# Mutating a minibinder against a Deinococcus NERD domain-containing protein

The target is a NERD domain-containing protein from Deinococcus.

Target sequence: MTFFKRLFKPKPVEPELDDPDDTEQEDTPPQPRPIPKGVGDILGEMPDEWLIRENVTIERMSVDYIAVSPYGVFCIFEPAKRGKVTATPRGLYVNGDKIEPLPTDVTGVLKPLRKYLGVPLEPIMVFRDSEIMGSEVGALKIFSPERLKTYLTFKVEYLHSDTELREVLKRINVLLEEAKKWRY

Starting binder sequence: SPDFSPEELAWHLAMLREFLRRMKEVAKAVGNKPEFLETIRKLEKAIEEERVLEGFRIVQEFNRQLREWKAQ

Predicted starting complex, target first:
Amino acid sequence: MTFFKRLFKPKPVEPELDDPDDTEQEDTPPQPRPIPKGVGDILGEMPDEWLIRENVTIERMSVDYIAVSPYGVFCIFEPAKRGKVTATPRGLYVNGDKIEPLPTDVTGVLKPLRKYLGVPLEPIMVFRDSEIMGSEVGALKIFSPERLKTYLTFKVEYLHSDTELREVLKRINVLLEEAKKWRY
Amino acid sequence: SPDFSPEELAWHLAMLREFLRRMKEVAKAVGNKPEFLETIRKLEKAIEEERVLEGFRIVQEFNRQLREWKAQ
């Protein structure tokens, strides 16, 4: 079983389309296109000006997706928890349990990441298949996948220069290269 | 909009208000051109009247105006 297979086949990093059927297309019933179900699907549908980086780590803390675009730089978190999500001024709750720390807390990933990237960051946490009450906790937006799609689709364009966006991408790429050293 | 629950309506209106704030900041940064200010006023009215779908169309119009301005 092999150590090489695990190294060269990262489990969630390569987006593999979850085909419900492995059968050839000719036998597939006529189906509507699947609607987006999670963050990866939504970001994959964005226009080419949206540049996506996955699993970015800084100071041993992680961001599931960073989306770099003329509309801003978005830090997106997709926790596995599902159920009844409640966003209040007191905090974020899933099924009655308080979720902490948040990425926007003083000990969270947003502070060092904003300092490192040198631009404003928009933090968003997305819950799949959940009933969501409220829409934010402080600066952290709390969305369903459908609300994420609406928000990103209609976001008003920022006046970021191309140079700023390229520098942000360069710095993100440095973090991704450093993470590879940790894995090996 | 007649298709939204009260909770969905509130969410969409909150998003339109955030986009309005952004539009005002961007318009100011590019000199408050009359066409940008007119589009902002239309969005303010759509939000006041809770006309969500029209509000999003107005945001799209603003982005189109801004892209044309950048292309000059």

All structures and outcomes here are computed predictions, not experimental measurements.

## Design 1: E8Q

Problem: E8, in the binder's first helix, forms a salt bridge with target R147. Is E8Q worth pursuing for binding?

Solution: No, it is predicted to bind far worse, so the starting design remains the template for further mutations. Q8 makes no lasting contact and the binder shifts: its R22 pairs with target E122, while its R67 leaves target E49 and Y71. The lost charge may matter in this template, though the shift clouds the cause.

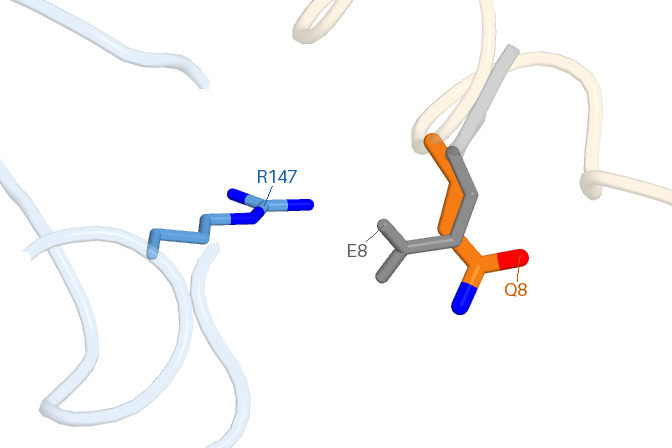
E8Q beside target R147, with the old side chain gray, the new one orange and target residues blue. Dashes in these pictures mark polar contacts in a single prediction; the description keeps to bonds found in a majority of the models.

## Design 2: N63H

Problem: N63, in the third helix, hydrogen-bonds to the target backbone at K155 and E157. True or false: N63H weakens binding.

Solution: True, predicted binding is much weaker, and the template stays. No reliable pose emerges. Histidine's bulkier ring probably cannot reproduce the amide's backbone bonds.

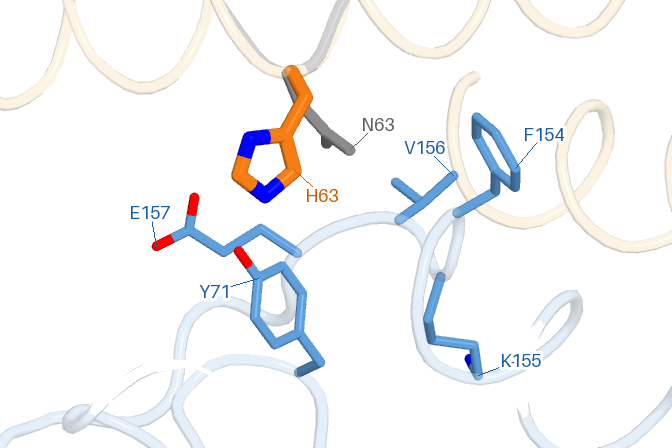
N63H overlaid on the earlier pose, with target Y71 and F154 through E157.

## Design 3: F19E

Problem: F19, in the first helix, nestles against target Y151, F154, K155 and V156. Would F19E bind more weakly than the template, or more strongly?

Solution: Far more weakly, the prediction says, so it is dropped. Its placement is uncertain, but burying a charge in this largely hydrophobic patch is likely costly.

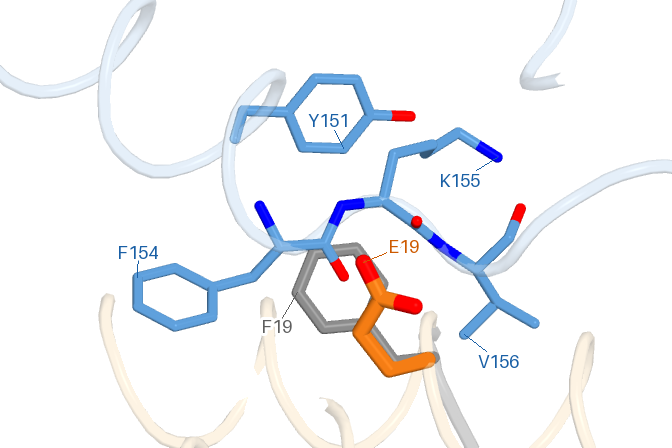
F19E overlaid on the earlier pose, with target Y151, F154, K155 and V156.

## Design 4: F19Y, R22D and V26I

Problem: F19 fills that same patch. R22 rests on target V156 and Y158, near the positive K155, and V26 grazes target E157 and L159. With F19Y, R22D and V26I, would the binder hold on more firmly?

Solution: No, its predicted hold is much looser, and the template stays. No dependable pose is found. A buried hydroxyl at position 19 could be unwelcome, but no single mutation can be blamed.

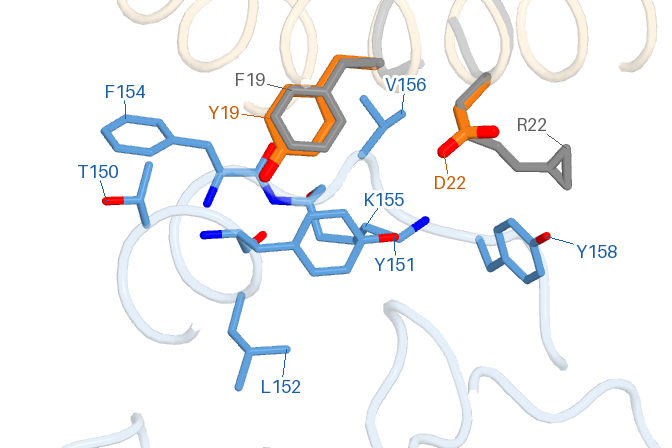
F19Y and R22D overlaid on the earlier pose, with target residues including Y151, F154, K155 and V156.

## Design 5: F56Y

Problem: F56, in the third helix, lies against target T150 and F154. Is F56Y worth pursuing?

Solution: Yes, it is predicted to bind better and becomes the template. Y56 keeps those partners, and binder V30 now meets target L159. The ring appears to preserve the fit, but the contacts do not explain how the hydroxyl helps.

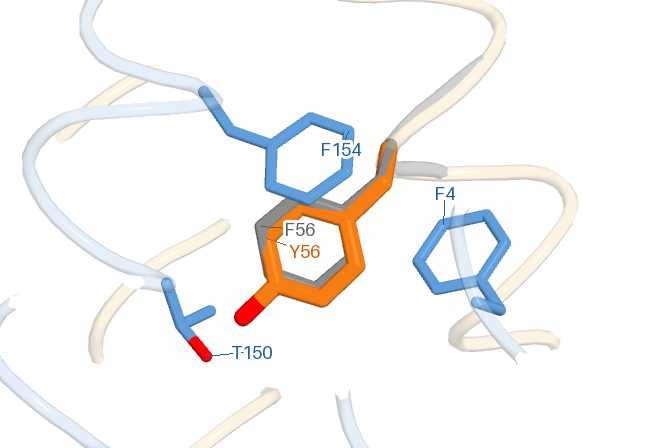
F56Y with target F4, T150 and F154, the old binder overlaid on the new pose.

## Design 6: F4M

Problem: Binder F4, in the opening loop, has no stable target contact. True or false: F4M weakens binding.

Solution: False; predicted binding barely shifts, and the template stays. M4 also finds no steady partner, so this position probably contributes little.

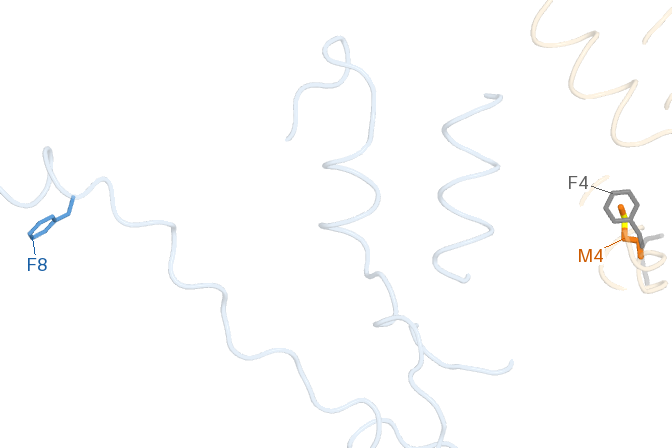
Binder mutation F4M with target F8.

## Design 7: F62K

Problem: F62, in the third helix, leans on target V156. Would F62K bind more weakly or more strongly?

Solution: More weakly, by prediction, so F62 stays. K62 still touches V156 and hydrogen-bonds to the backbone of target E157, but binder R67 stops packing against E157. A flexible, charged chain probably covers valine less well than an aromatic ring.

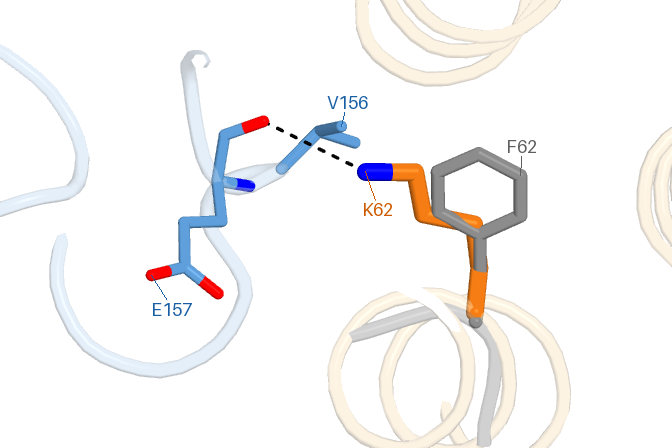
F62K with target V156 and E157.

## Design 8: R22P

Problem: R22 touches target V156 and Y158, close to the like charge of K155. Would R22P give a firmer hold?

Solution: No, the modelled hold is less firm, and the mutation is dropped. P22 keeps only V156, and binder E18 loses target Y151. Proline lacks the backbone NH that a helix needs, and the resulting strain probably outweighs any relief from repulsion.

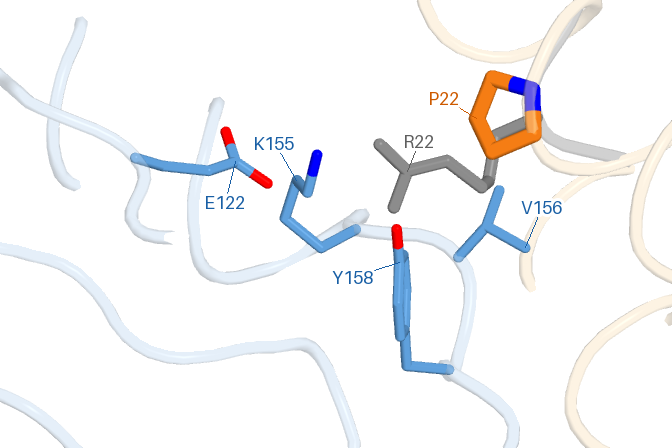
R22P with target E122, K155, V156 and Y158.

## Design 9: P2I, V26K and K70Y

Problem: P2, in the opening loop, has no steady partner, and V26 now touches target L159. K70, in the third helix, forms a salt bridge with target E157 and hydrogen-bonds to the backbone of Y158. Is combining P2I, V26K and K70Y worthwhile?

Solution: No, predicted binding is far worse, and the template stays. The pose cannot be trusted. Placing a charge beside L159 or removing the salt bridge could each hurt, but their effects cannot be separated.

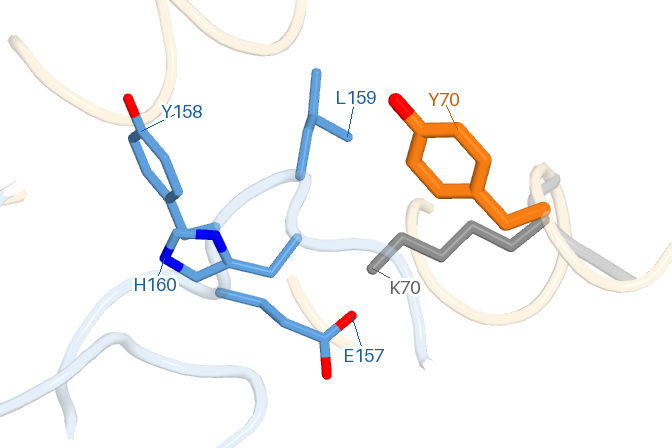
K70Y overlaid on the earlier pose, with target E157 through H160.

## Design 10: R22Q

Problem: R22 still lies on target V156 and Y158, with its positive charge near K155. True or false: R22Q weakens binding.

Solution: False, predicted binding strengthens, and this becomes the template. Q22 touches target K155 and V156 and hydrogen-bonds to Y151 and the V156 backbone. Binder E18 loses Y151 and moves away from the like-charged target E122. Binder M15 gains target F143, while L53 and Y56 reach target L7. Glutamine likely removes repulsion while preserving the helix.

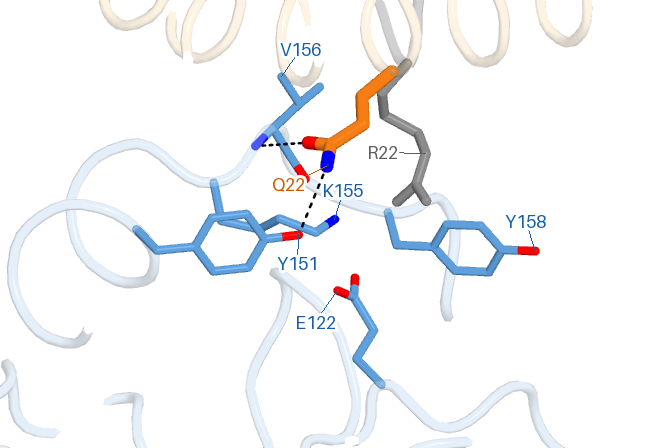
R22Q with target E122, Y151, K155, V156 and Y158.

## Design 11: A14S, M15I and F36A

Problem: M15, in the first helix, contacts target F143 and Y151. Neighboring A14 and second-helix F36 have no lasting target contacts. Would A14S, M15I and F36A together bind more weakly or more strongly?

Solution: More strongly, according to the prediction, so all three enter the template. I15 keeps only Y151, while S14 and A36 stay off the interface. Binder E18 regains its Y151 hydrogen bond and again nears target E122. Q22 now hydrogen-bonds to target K155, losing its packing there and its V156 backbone bond, and Y56 leaves target L7. These trades do not clearly explain the gain, and no one mutation earns the credit.

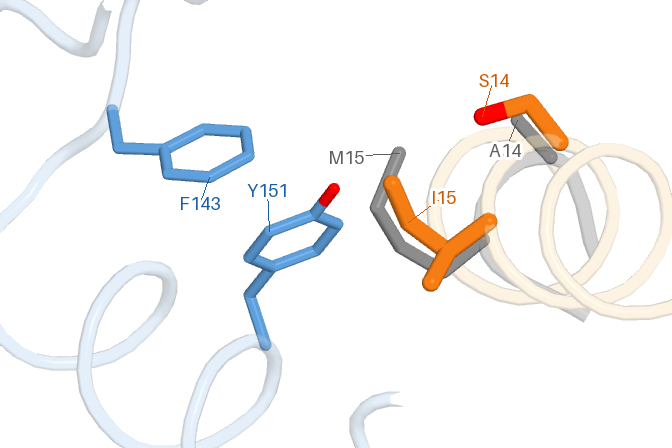
M15I and A14S with target F143 and Y151.

## Design 12: E8A

Problem: In the current template, E8 only brushes target R147. Would E8A tighten the hold?

Solution: No, the predicted hold is about as firm as before, and E8 stays. A8 also just brushes R147. Unlike in Design 1, there is no salt bridge here to lose, which may explain the tolerance.

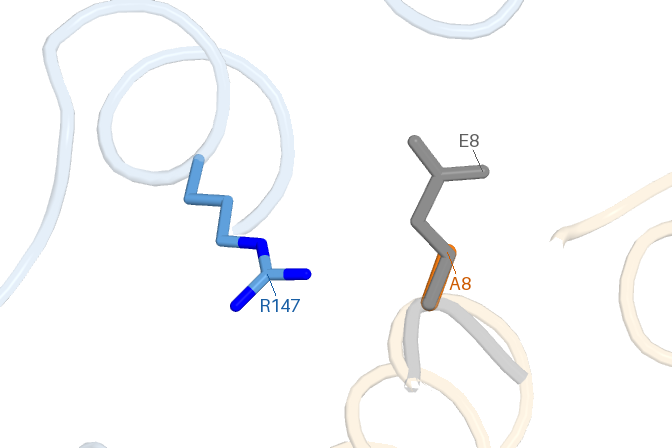
E8A with target R147.

## Design 13: R57A

Problem: R57, in the third helix, makes glancing contact with target L7. Is R57A worth pursuing?

Solution: Not for binding, which is predicted to be essentially unchanged, so R57 stays. A57 has no steady partner, suggesting that the original contact adds little.

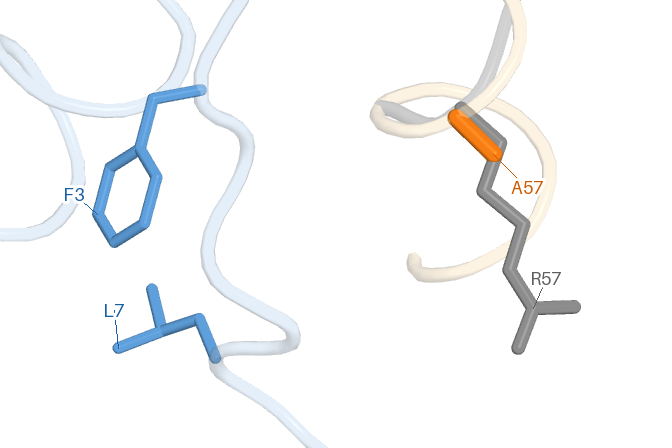
R57A with target F3 and L7.

## Design 14: Q22R

Problem: Q22 hydrogen-bonds to target K155 and rests on V156. True or false: Q22R weakens binding.

Solution: True, predicted binding weakens, and Q22 stays. R22 forms a salt bridge with target E122 and touches V156 and Y158, while binder E18 adds packing against Y151. Yet R22 also returns a positive charge beside K155, which probably costs more than these contacts repay.

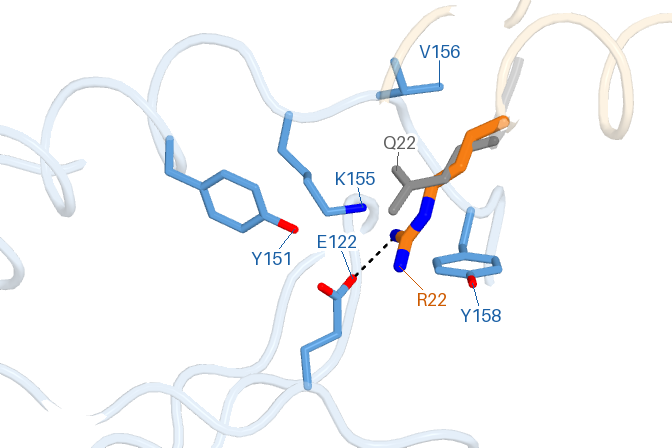
Q22R with target E122, Y151, K155, V156 and Y158.

## Design 15: D3A

Problem: D3, in the binder's opening loop, makes no persistent target contact. Would D3A bind more weakly or more strongly?

Solution: Probably neither; the predictions are roughly equal, and the template stays. A3 is just as unengaged, so the charge here seems unimportant.

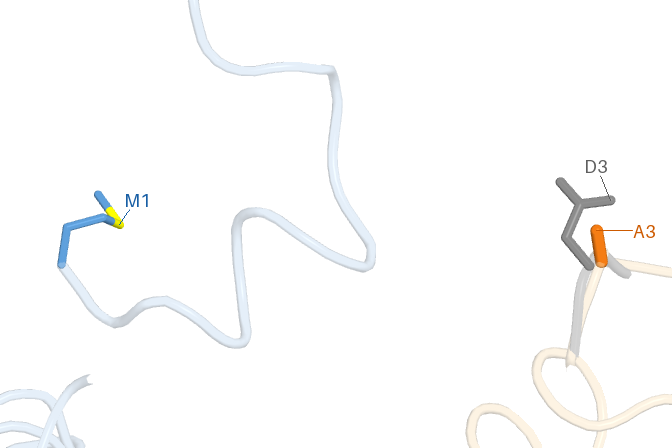
D3A with target M1.

## Design 16: E8N, E18S and V26I

Problem: E8 skims target R147, and V26 touches L159. E18 forms a salt bridge with target K141 and hydrogen-bonds to Y151, though near the negative E122. Would E8N, E18S and V26I give a firmer hold?

Solution: No, the computed hold is less firm, and the template stays. The pose shifts, with N8 hydrogen-bonding to R147, I26 keeping L159 and S18 lacking any stable partner. Losing the E18 contacts is a plausible cause, but it is not tested alone.

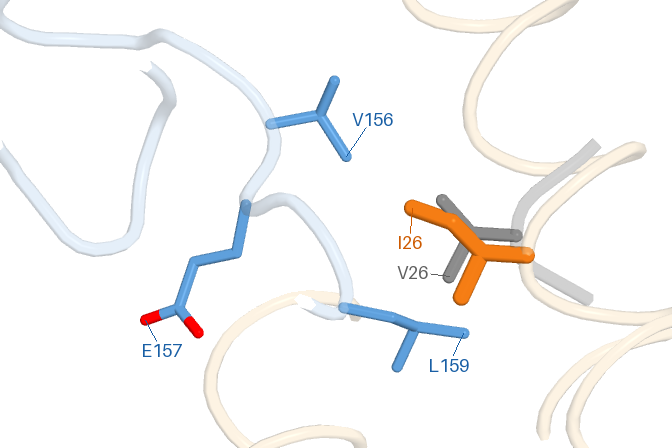
V26I with target V156, E157 and L159.

## What this target wants from a binder

The best is Design 11, carrying A14S, M15I, R22Q, F36A and F56Y. It is predicted to bind far better than the start, with a confidently modelled interface.

Final binder sequence: SPDFSPEELAWHLSILREFLRQMKEVAKAVGNKPEALETIRKLEKAIEEERVLEGYRIVQEFNRQLREWKAQ

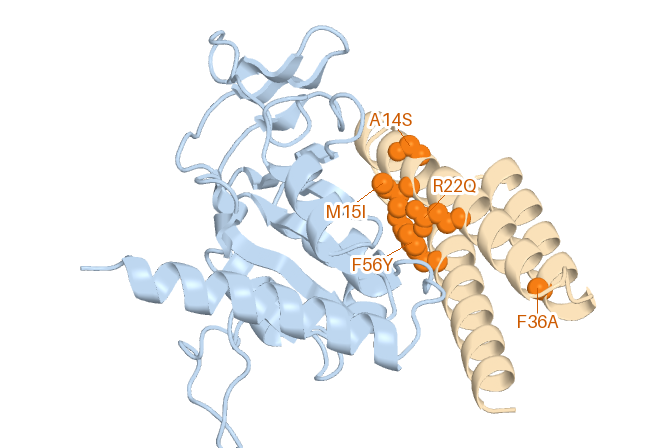
The final complex, with the target pale blue, the binder pale orange and mutated side chains as orange spheres.

The predictions favor hydrophobic cover from the binder's first and third helices. Aromatic F19, Y56 and F62 lie against the target patch formed by T150, Y151, F154 and V156. Around them, binder W11 meets target F143, I15 meets Y151, V26 meets L159, and L53 meets F3 and L7.

Among polar positions, the predictions favor neutral amides: Q22 beside target K155, and N63 against the backbone of K155 and E157. Complementary charges complete the modelled interface, though none of these is tested alone: binder E7 pairs with target R147, E18 with K141, and R67 with E49 and E157.

The predictions argue against glutamate at binder position 19, lysine at 62, histidine at 63, and arginine or proline at 22. Positions 3, 4 and 57 tolerate the mutations tried, while position 8 calls for caution when it forms a salt bridge with target R147.